# Tuning a minibinder's interface with a DUF1488 family protein

The starting design is a helical minibinder of 71 residues, modelled against a DUF1488 family protein from Burkholderiales.

Target sequence: MTQAPFFHADSGAVRFWVPIDDKLVGCSISRETLHHRFRPGVQGDDPLETFNTYSSDIIAAVKRRVAQGSIEPVMLREYDLRQPGTT

Starting binder: SERIFRELERAFRRFVRRYPGLAGELREAGDAMARNIREALESGPEIHGSVAIAKAALEHWLEYVVRRLLQ

Co-folded model of the target and the binder:
Amino acid sequence: MTQAPFFHADSGAVRFWVPIDDKLVGCSISRETLHHRFRPGVQGDDPLETFNTYSSDIIAAVKRRVAQGSIEPVMLREYDLRQPGTT
Amino acid sequence: SERIFRELERAFRRFVRRYPGLAGELREAGDAMARNIREALESGPEIHGSVAIAKAALEHWLEYVVRRLLQ
Repeated sequence: MTQAPFFHADSGAVRFWVPIDDKLVGCSISRETLHHRFRPGVQGDDPLETFNTYSSDIIAAVKRRVAQGSIEPVMLREYDLRQPGTT
Repeated sequence: SERIFRELERAFRRFVRRYPGLAGELREAGDAMARNIREALESGPEIHGSVAIAKAALEHWLEYVVRRLLQ
């Protein structure tokens, strides 16, 4: 069963699923996190468009969280999207 | 912040009554979501808990878990 990423307006987040090993890991990333990390200073940015543009970075962050022991649902925070060695 | 978690528990109990045969699995899923919301609130100033947002996140997650369990 495949679920496409989508913006869930009531929670203000893009919901998505990442295949890791043989499981789909349920994830979310808020509109605010997408804006502040990827579209700072941009008015009217679309969270789903932003997610799709940066999905490889976002998926990599989920994989790092899972490798560190996080379990679904993985709710990404802005610092989850920073490179190792940055603040 | 404790008000958010009291409201999450109320929303959880209301949800679980719709699926009494799944109460254990839903308890585990609800606890996972509550832990993740708490960690998010403690980790970032840009995540400010509104009760409505937290309840919507919980309910959507529980609906997803139910769909997965009933397949």

Every structure and binding outcome here comes from computation, not experiment.

Two binder helices supply most of the contacts. On helix 2, M33, N36 and I37 lie against a target loop bearing P73 and M75, while S43 hydrogen-bonds to target R77. On helix 4, I53 and A56 cover the target's D10–S11 loop, H60 meets target F6, H8 and R15, and W61 rests on target E72 and P73. Farther along, Y64 hydrogen-bonds to target W17, and R68 forms a salt bridge with target E72.

Each trial alters the best design so far, called the parent sequence. Target residues are always marked as such, and all others belong to the binder.

## 1. Q71N

Q71N is predicted to leave the stability of the complex about the same. The terminal glutamine only grazes target M1, and the shorter asparagine has no lasting partner. There seems to be little to lose here, and the starting design remains the parent sequence.

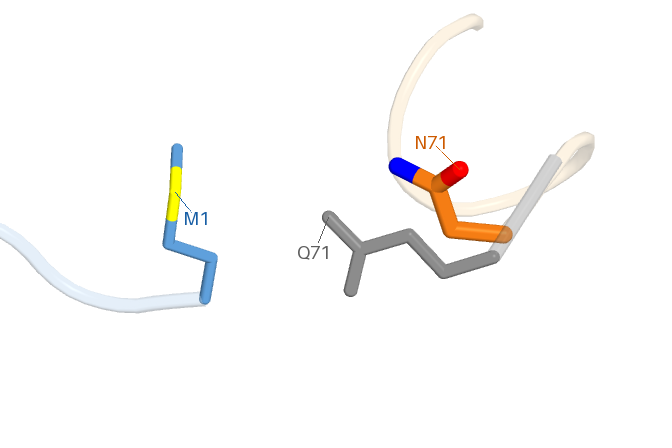
Q71N beside target M1, with the old side chain in gray, the new one in orange and target residues in blue. Dashes in these pictures mark polar contacts in a single prediction; only those that persist from model to model count as bonds in the text.

## 2. S43Y/R68W

Together, S43Y and R68W are predicted to destabilize the complex. In the parent, S43 hydrogen-bonds to target R77 and R68 pairs with target E72. The variant, with bulky rings at both sites, cannot be placed reliably on the target, so its contacts cannot show which substitution is responsible. Neither is kept.

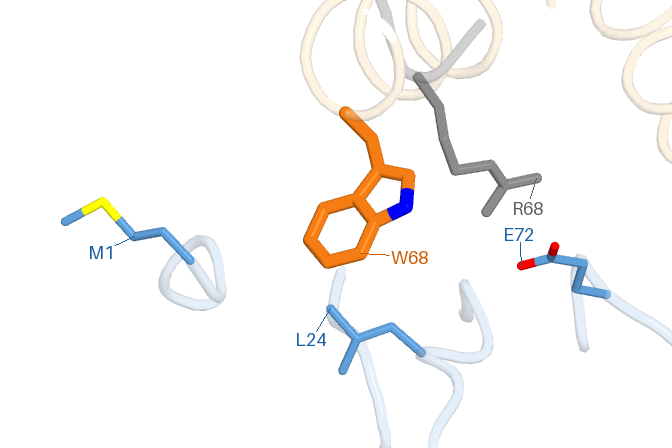
R68W with target M1, L24 and E72.

## 3. E46D/H60R

The pair E46D/H60R is predicted to destabilize the complex and is set aside. E46, on helix 3, lies near the like-charged target E78, and aspartate retains that negative charge. Arginine at position 60 would put a long, positive side chain where histidine meets target R15, itself positive. Crowding or repulsion is plausible, but the variant's pose is uncertain and the two effects cannot be separated.

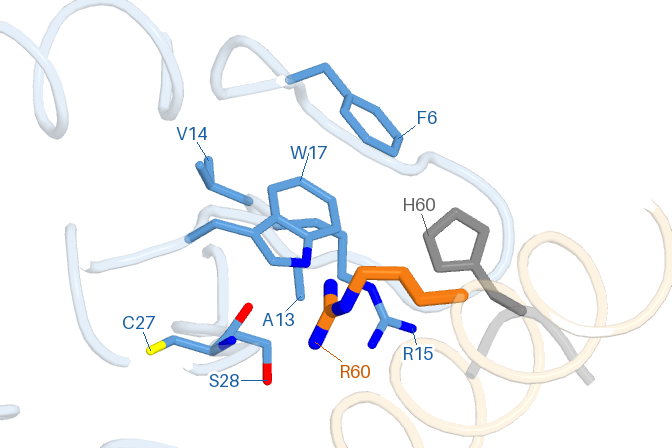
H60R overlaid on the parent's pose, among target residues including F6, R15 and W17.

## 4. H60A

H60A is predicted to stabilize the complex greatly. Alanine gives up histidine's contacts with target F6 and H8, but it stays against target R15, a strand residue, and its backbone now hydrogen-bonds to that arginine. A small side chain probably lets helix 4 settle more closely onto the strand, and alanine also suits a helix well. Touching more residues need not mean fitting better. This variant becomes the parent sequence.

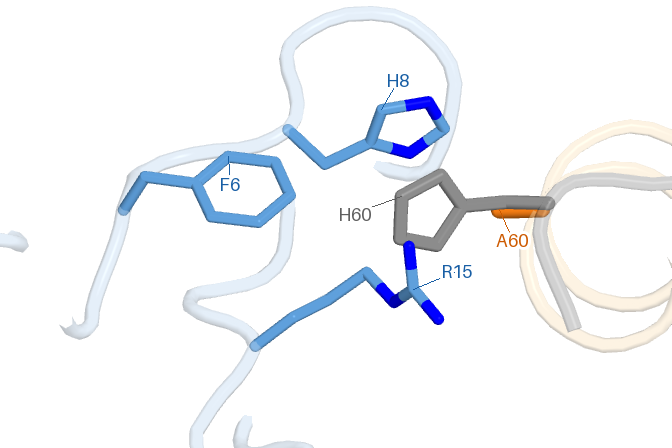
H60A with target F6, H8 and R15.

## 5. Q71S

With Q71S, predicted stability hardly moves. Glutamine rests against target M1 in this parent, whereas serine makes no consistent contact. As in trial 1, the meeting of these two chain ends appears to matter little. Q71 stays.

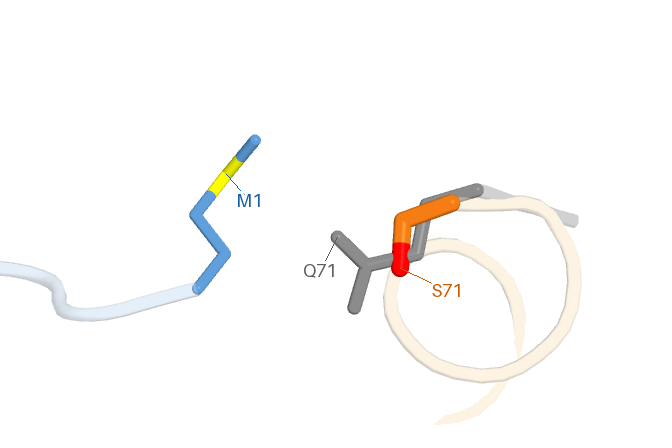
Q71S near target M1.

## 6. H48Y

H48Y is predicted to be neutral. The histidine on helix 3 has no regular target partner, while tyrosine reaches target M75. An aromatic ring is a reasonable match for methionine, yet this added contact brings no clear benefit and the substitution is not carried forward.

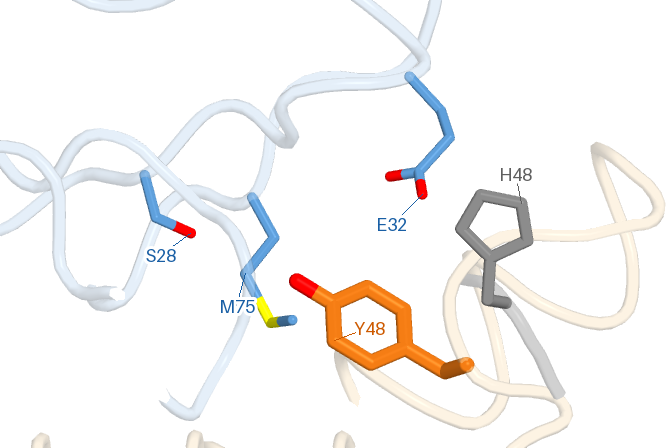
H48Y with target S28, E32 and M75.

## 7. I53V

I53V makes no appreciable difference to predicted stability. Both branched side chains sit against target S11, so isoleucine's extra carbon appears unnecessary at this loop. The parent sequence keeps I53.

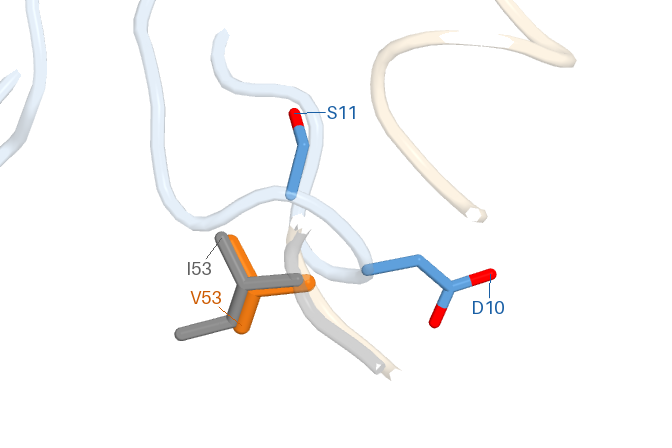
I53V beside target D10 and S11.

## 8. E46Q/Y64F

Combining E46Q with Y64F is predicted to destabilize the complex severely. In the current parent, E46 lies against target R77 and hydrogen-bonds to the backbone of target E78, and glutamine holds neither contact. Phenylalanine at position 64 still meets target W17 but loses tyrosine's contact with target M1.

A new hydrogen bond from R68 to the backbone of target L24 does not make up the difference. The cost could come from losing the glutamate's charge, the tyrosine's hydroxyl or both, and the two original residues stay.

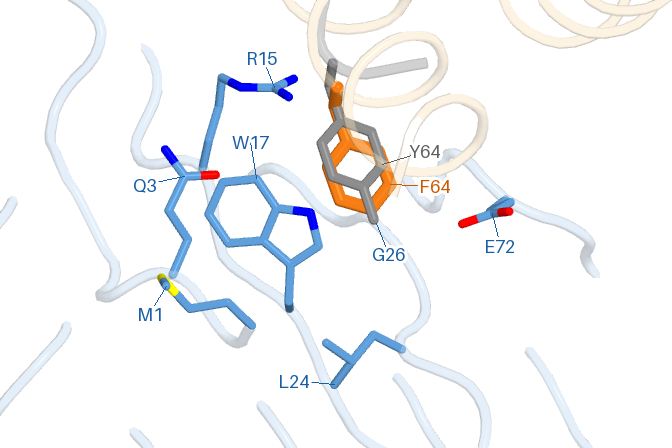
Y64F among target residues including M1, R15, W17 and L24.

## 9. S43Y

On its own, S43Y is predicted neither to stabilize nor to destabilize the complex. Serine's hydrogen bond to target R77 gives way to ring contacts with target R77 and Y79, apparently an even trade, and S43 is retained. This casts suspicion on R68W or the pairing in trial 2, although the parent sequence has changed since then.

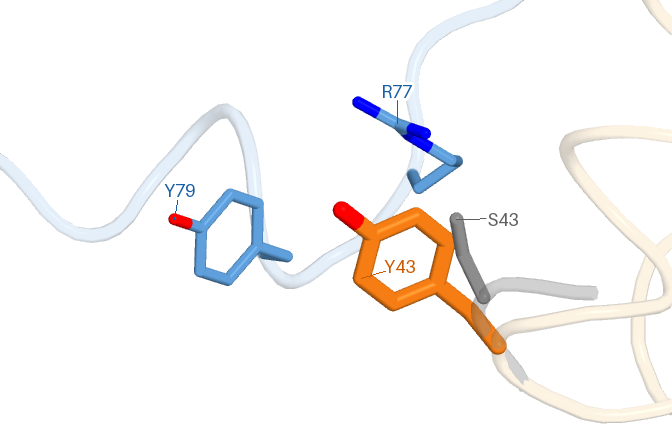
S43Y with target R77 and Y79.

## 10. G44E

The substitution G44E is predicted to stabilize the complex. Glycine in this binder loop has no persistent contact, while glutamate lies along target R77 and hydrogen-bonds to the backbone of target E78. Elsewhere, I47 gains contact with target E32, and W61 with target G26.

The new acid also sits near the negative side chain of target E78, but the added contacts, perhaps helped by the neighboring arginine's positive charge, seem to outweigh any repulsion. G44E joins H60A in the parent sequence.

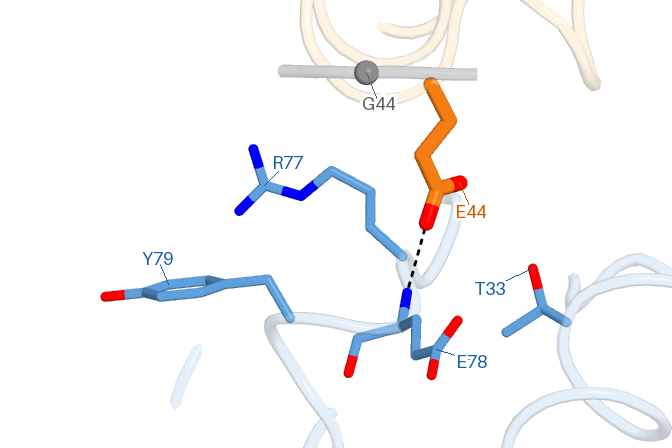
G44E with target T33, R77, E78 and Y79.

## 11. E39Q

E39Q leaves the modelled complex about as stable as before. The glutamate on helix 2 only brushes target R65, and glutamine makes similarly faint contact with target R65 and R77. W61 loses its contact with target G26 at no evident cost. The charge at position 39 seems unimportant, and the parent is unchanged.

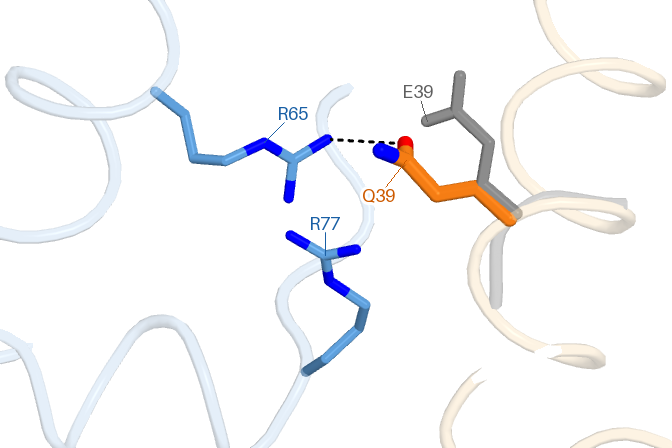
E39Q near target R65 and R77.

## 12. A60K

A60K is predicted to destabilize the complex sharply. Lysine touches target F6, H8 and R15, as histidine did, and the backbone hydrogen bond to target R15 disappears. Histidine and lysine both fare far worse than alanine, which suggests that space is limited, and the arginine variant of trial 3 fits that reading. Positive charge beside target R15 may add to the penalty. A60 stays.

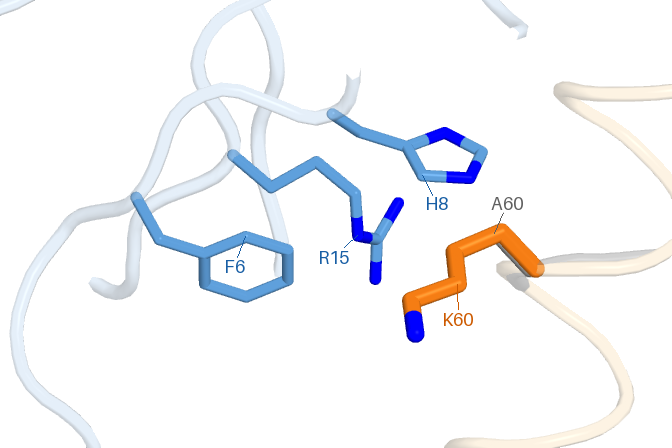
A60K with target F6, H8 and R15.

## 13. M33F/I37Y

M33F and I37Y are jointly predicted to stabilize the complex. Phenylalanine keeps methionine's contact with target P73 and extends to target M75, while tyrosine, one helical turn away, takes over isoleucine's contact with target M75. A40 now meets that methionine too, and E44 gains a hydrogen bond to target T33. In exchange, W61 leaves target G26 and Y64 loses a hydrogen bond to target W17.

Aromatic faces pack well against proline and methionine, so fuller coverage of this loop is a likely explanation. Neither substitution can be credited alone, and both enter the parent sequence.

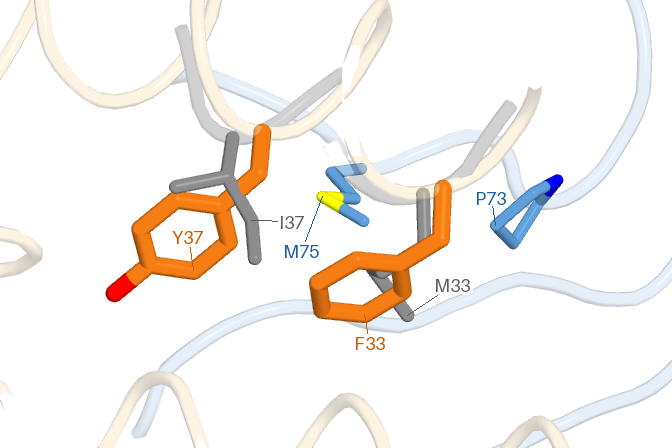
M33F/I37Y with target P73 and M75.

## 14. R68K

For R68K, the prediction is essentially unchanged stability. Lysine preserves the salt bridge with target E72, so either long, positive side chain appears to serve. The parent sequence keeps arginine.

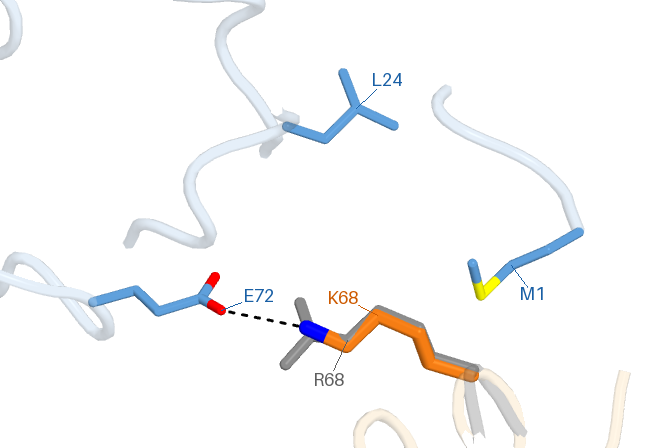
R68K with target M1, L24 and E72.

## 15. I47T

I47T has little predicted effect on the complex and is not adopted. Threonine, smaller and more polar than isoleucine, still rests against target E32. This charged spot on a target helix does not seem to require a hydrophobic partner.

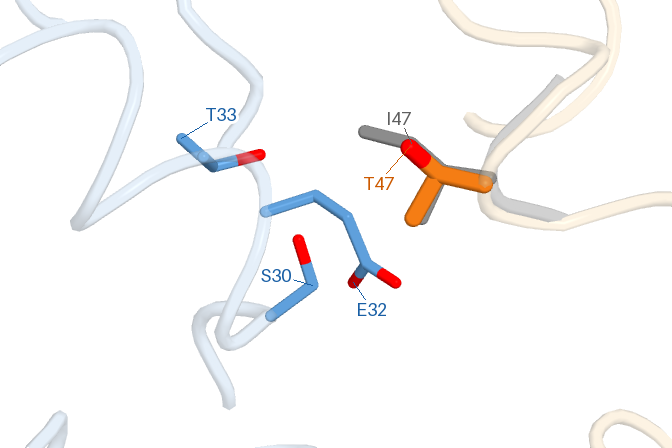
I47T beside target S30, E32 and T33.

## 16. I47S

I47S comes out roughly level with the parent in predicted stability. Even serine maintains the contact with target E32, suggesting that neither isoleucine's bulk nor its branching matters much here. I47 remains.

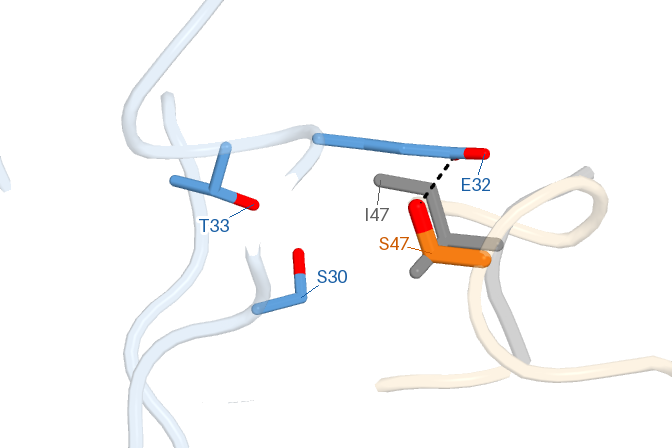
I47S beside target S30, E32 and T33.

## 17. R68F

After R68F, the complex is predicted to be about equally stable, and the substitution is not kept. Phenylalanine gives up the salt bridge with target E72 and only skims target M1, so that bridge appears dispensable in this parent. Its loss alone is therefore a doubtful explanation for trial 2.

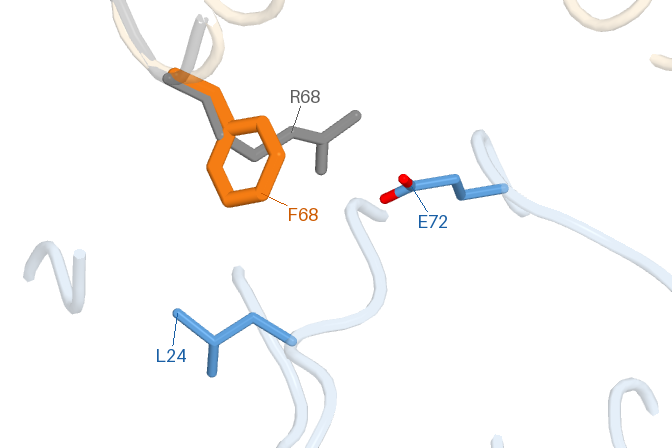
R68F with target L24 and E72.

## What this target wants from a binder

The best design overall carries M33F/I37Y/G44E/H60A and is predicted to form a far more stable complex than the starting design, with a confidently modelled interface.

Final binder: SERIFRELERAFRRFVRRYPGLAGELREAGDAFARNYREALESEPEIHGSVAIAKAALEAWLEYVVRRLLQ

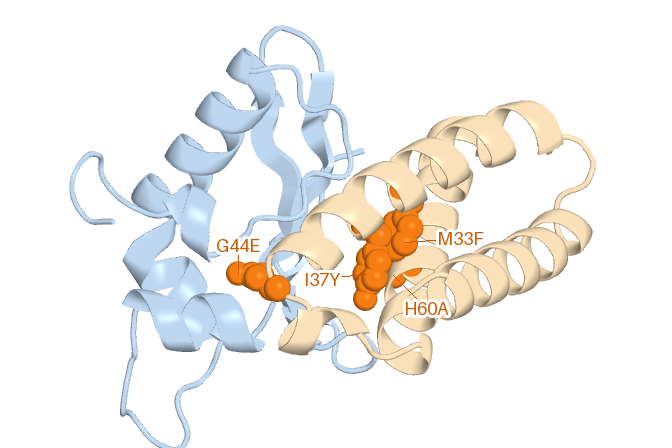
The final complex, with the target in pale blue, the binder in pale orange and the side chains that differ from the start as orange spheres.

The predictions most clearly favor a small residue at position 60, where alanine allows a backbone hydrogen bond to target R15. On helix 2, they favor the aromatic pair F33 and Y37 over target P73 and M75. In the following loop, they favor glutamate at position 44, which reaches target T33, R77 and the backbone of target E78.

Other modelled contacts support this arrangement but are never varied: N36 hydrogen-bonds to the backbone of target I71 and P73, A56 covers target D10 and S11, and W61 lies on target E72 and P73. Positions 39, 43, 47, 48, 53, 68 and 71 tolerate the single substitutions tried, without clear predicted gain.

The predictions argue against bulky or positive side chains at position 60, and against the combinations S43Y/R68W and especially E46Q/Y64F. They favor keeping glutamate at position 46 together with the tyrosine at position 64 that faces target W17, although the separate contributions of those two residues remain unknown.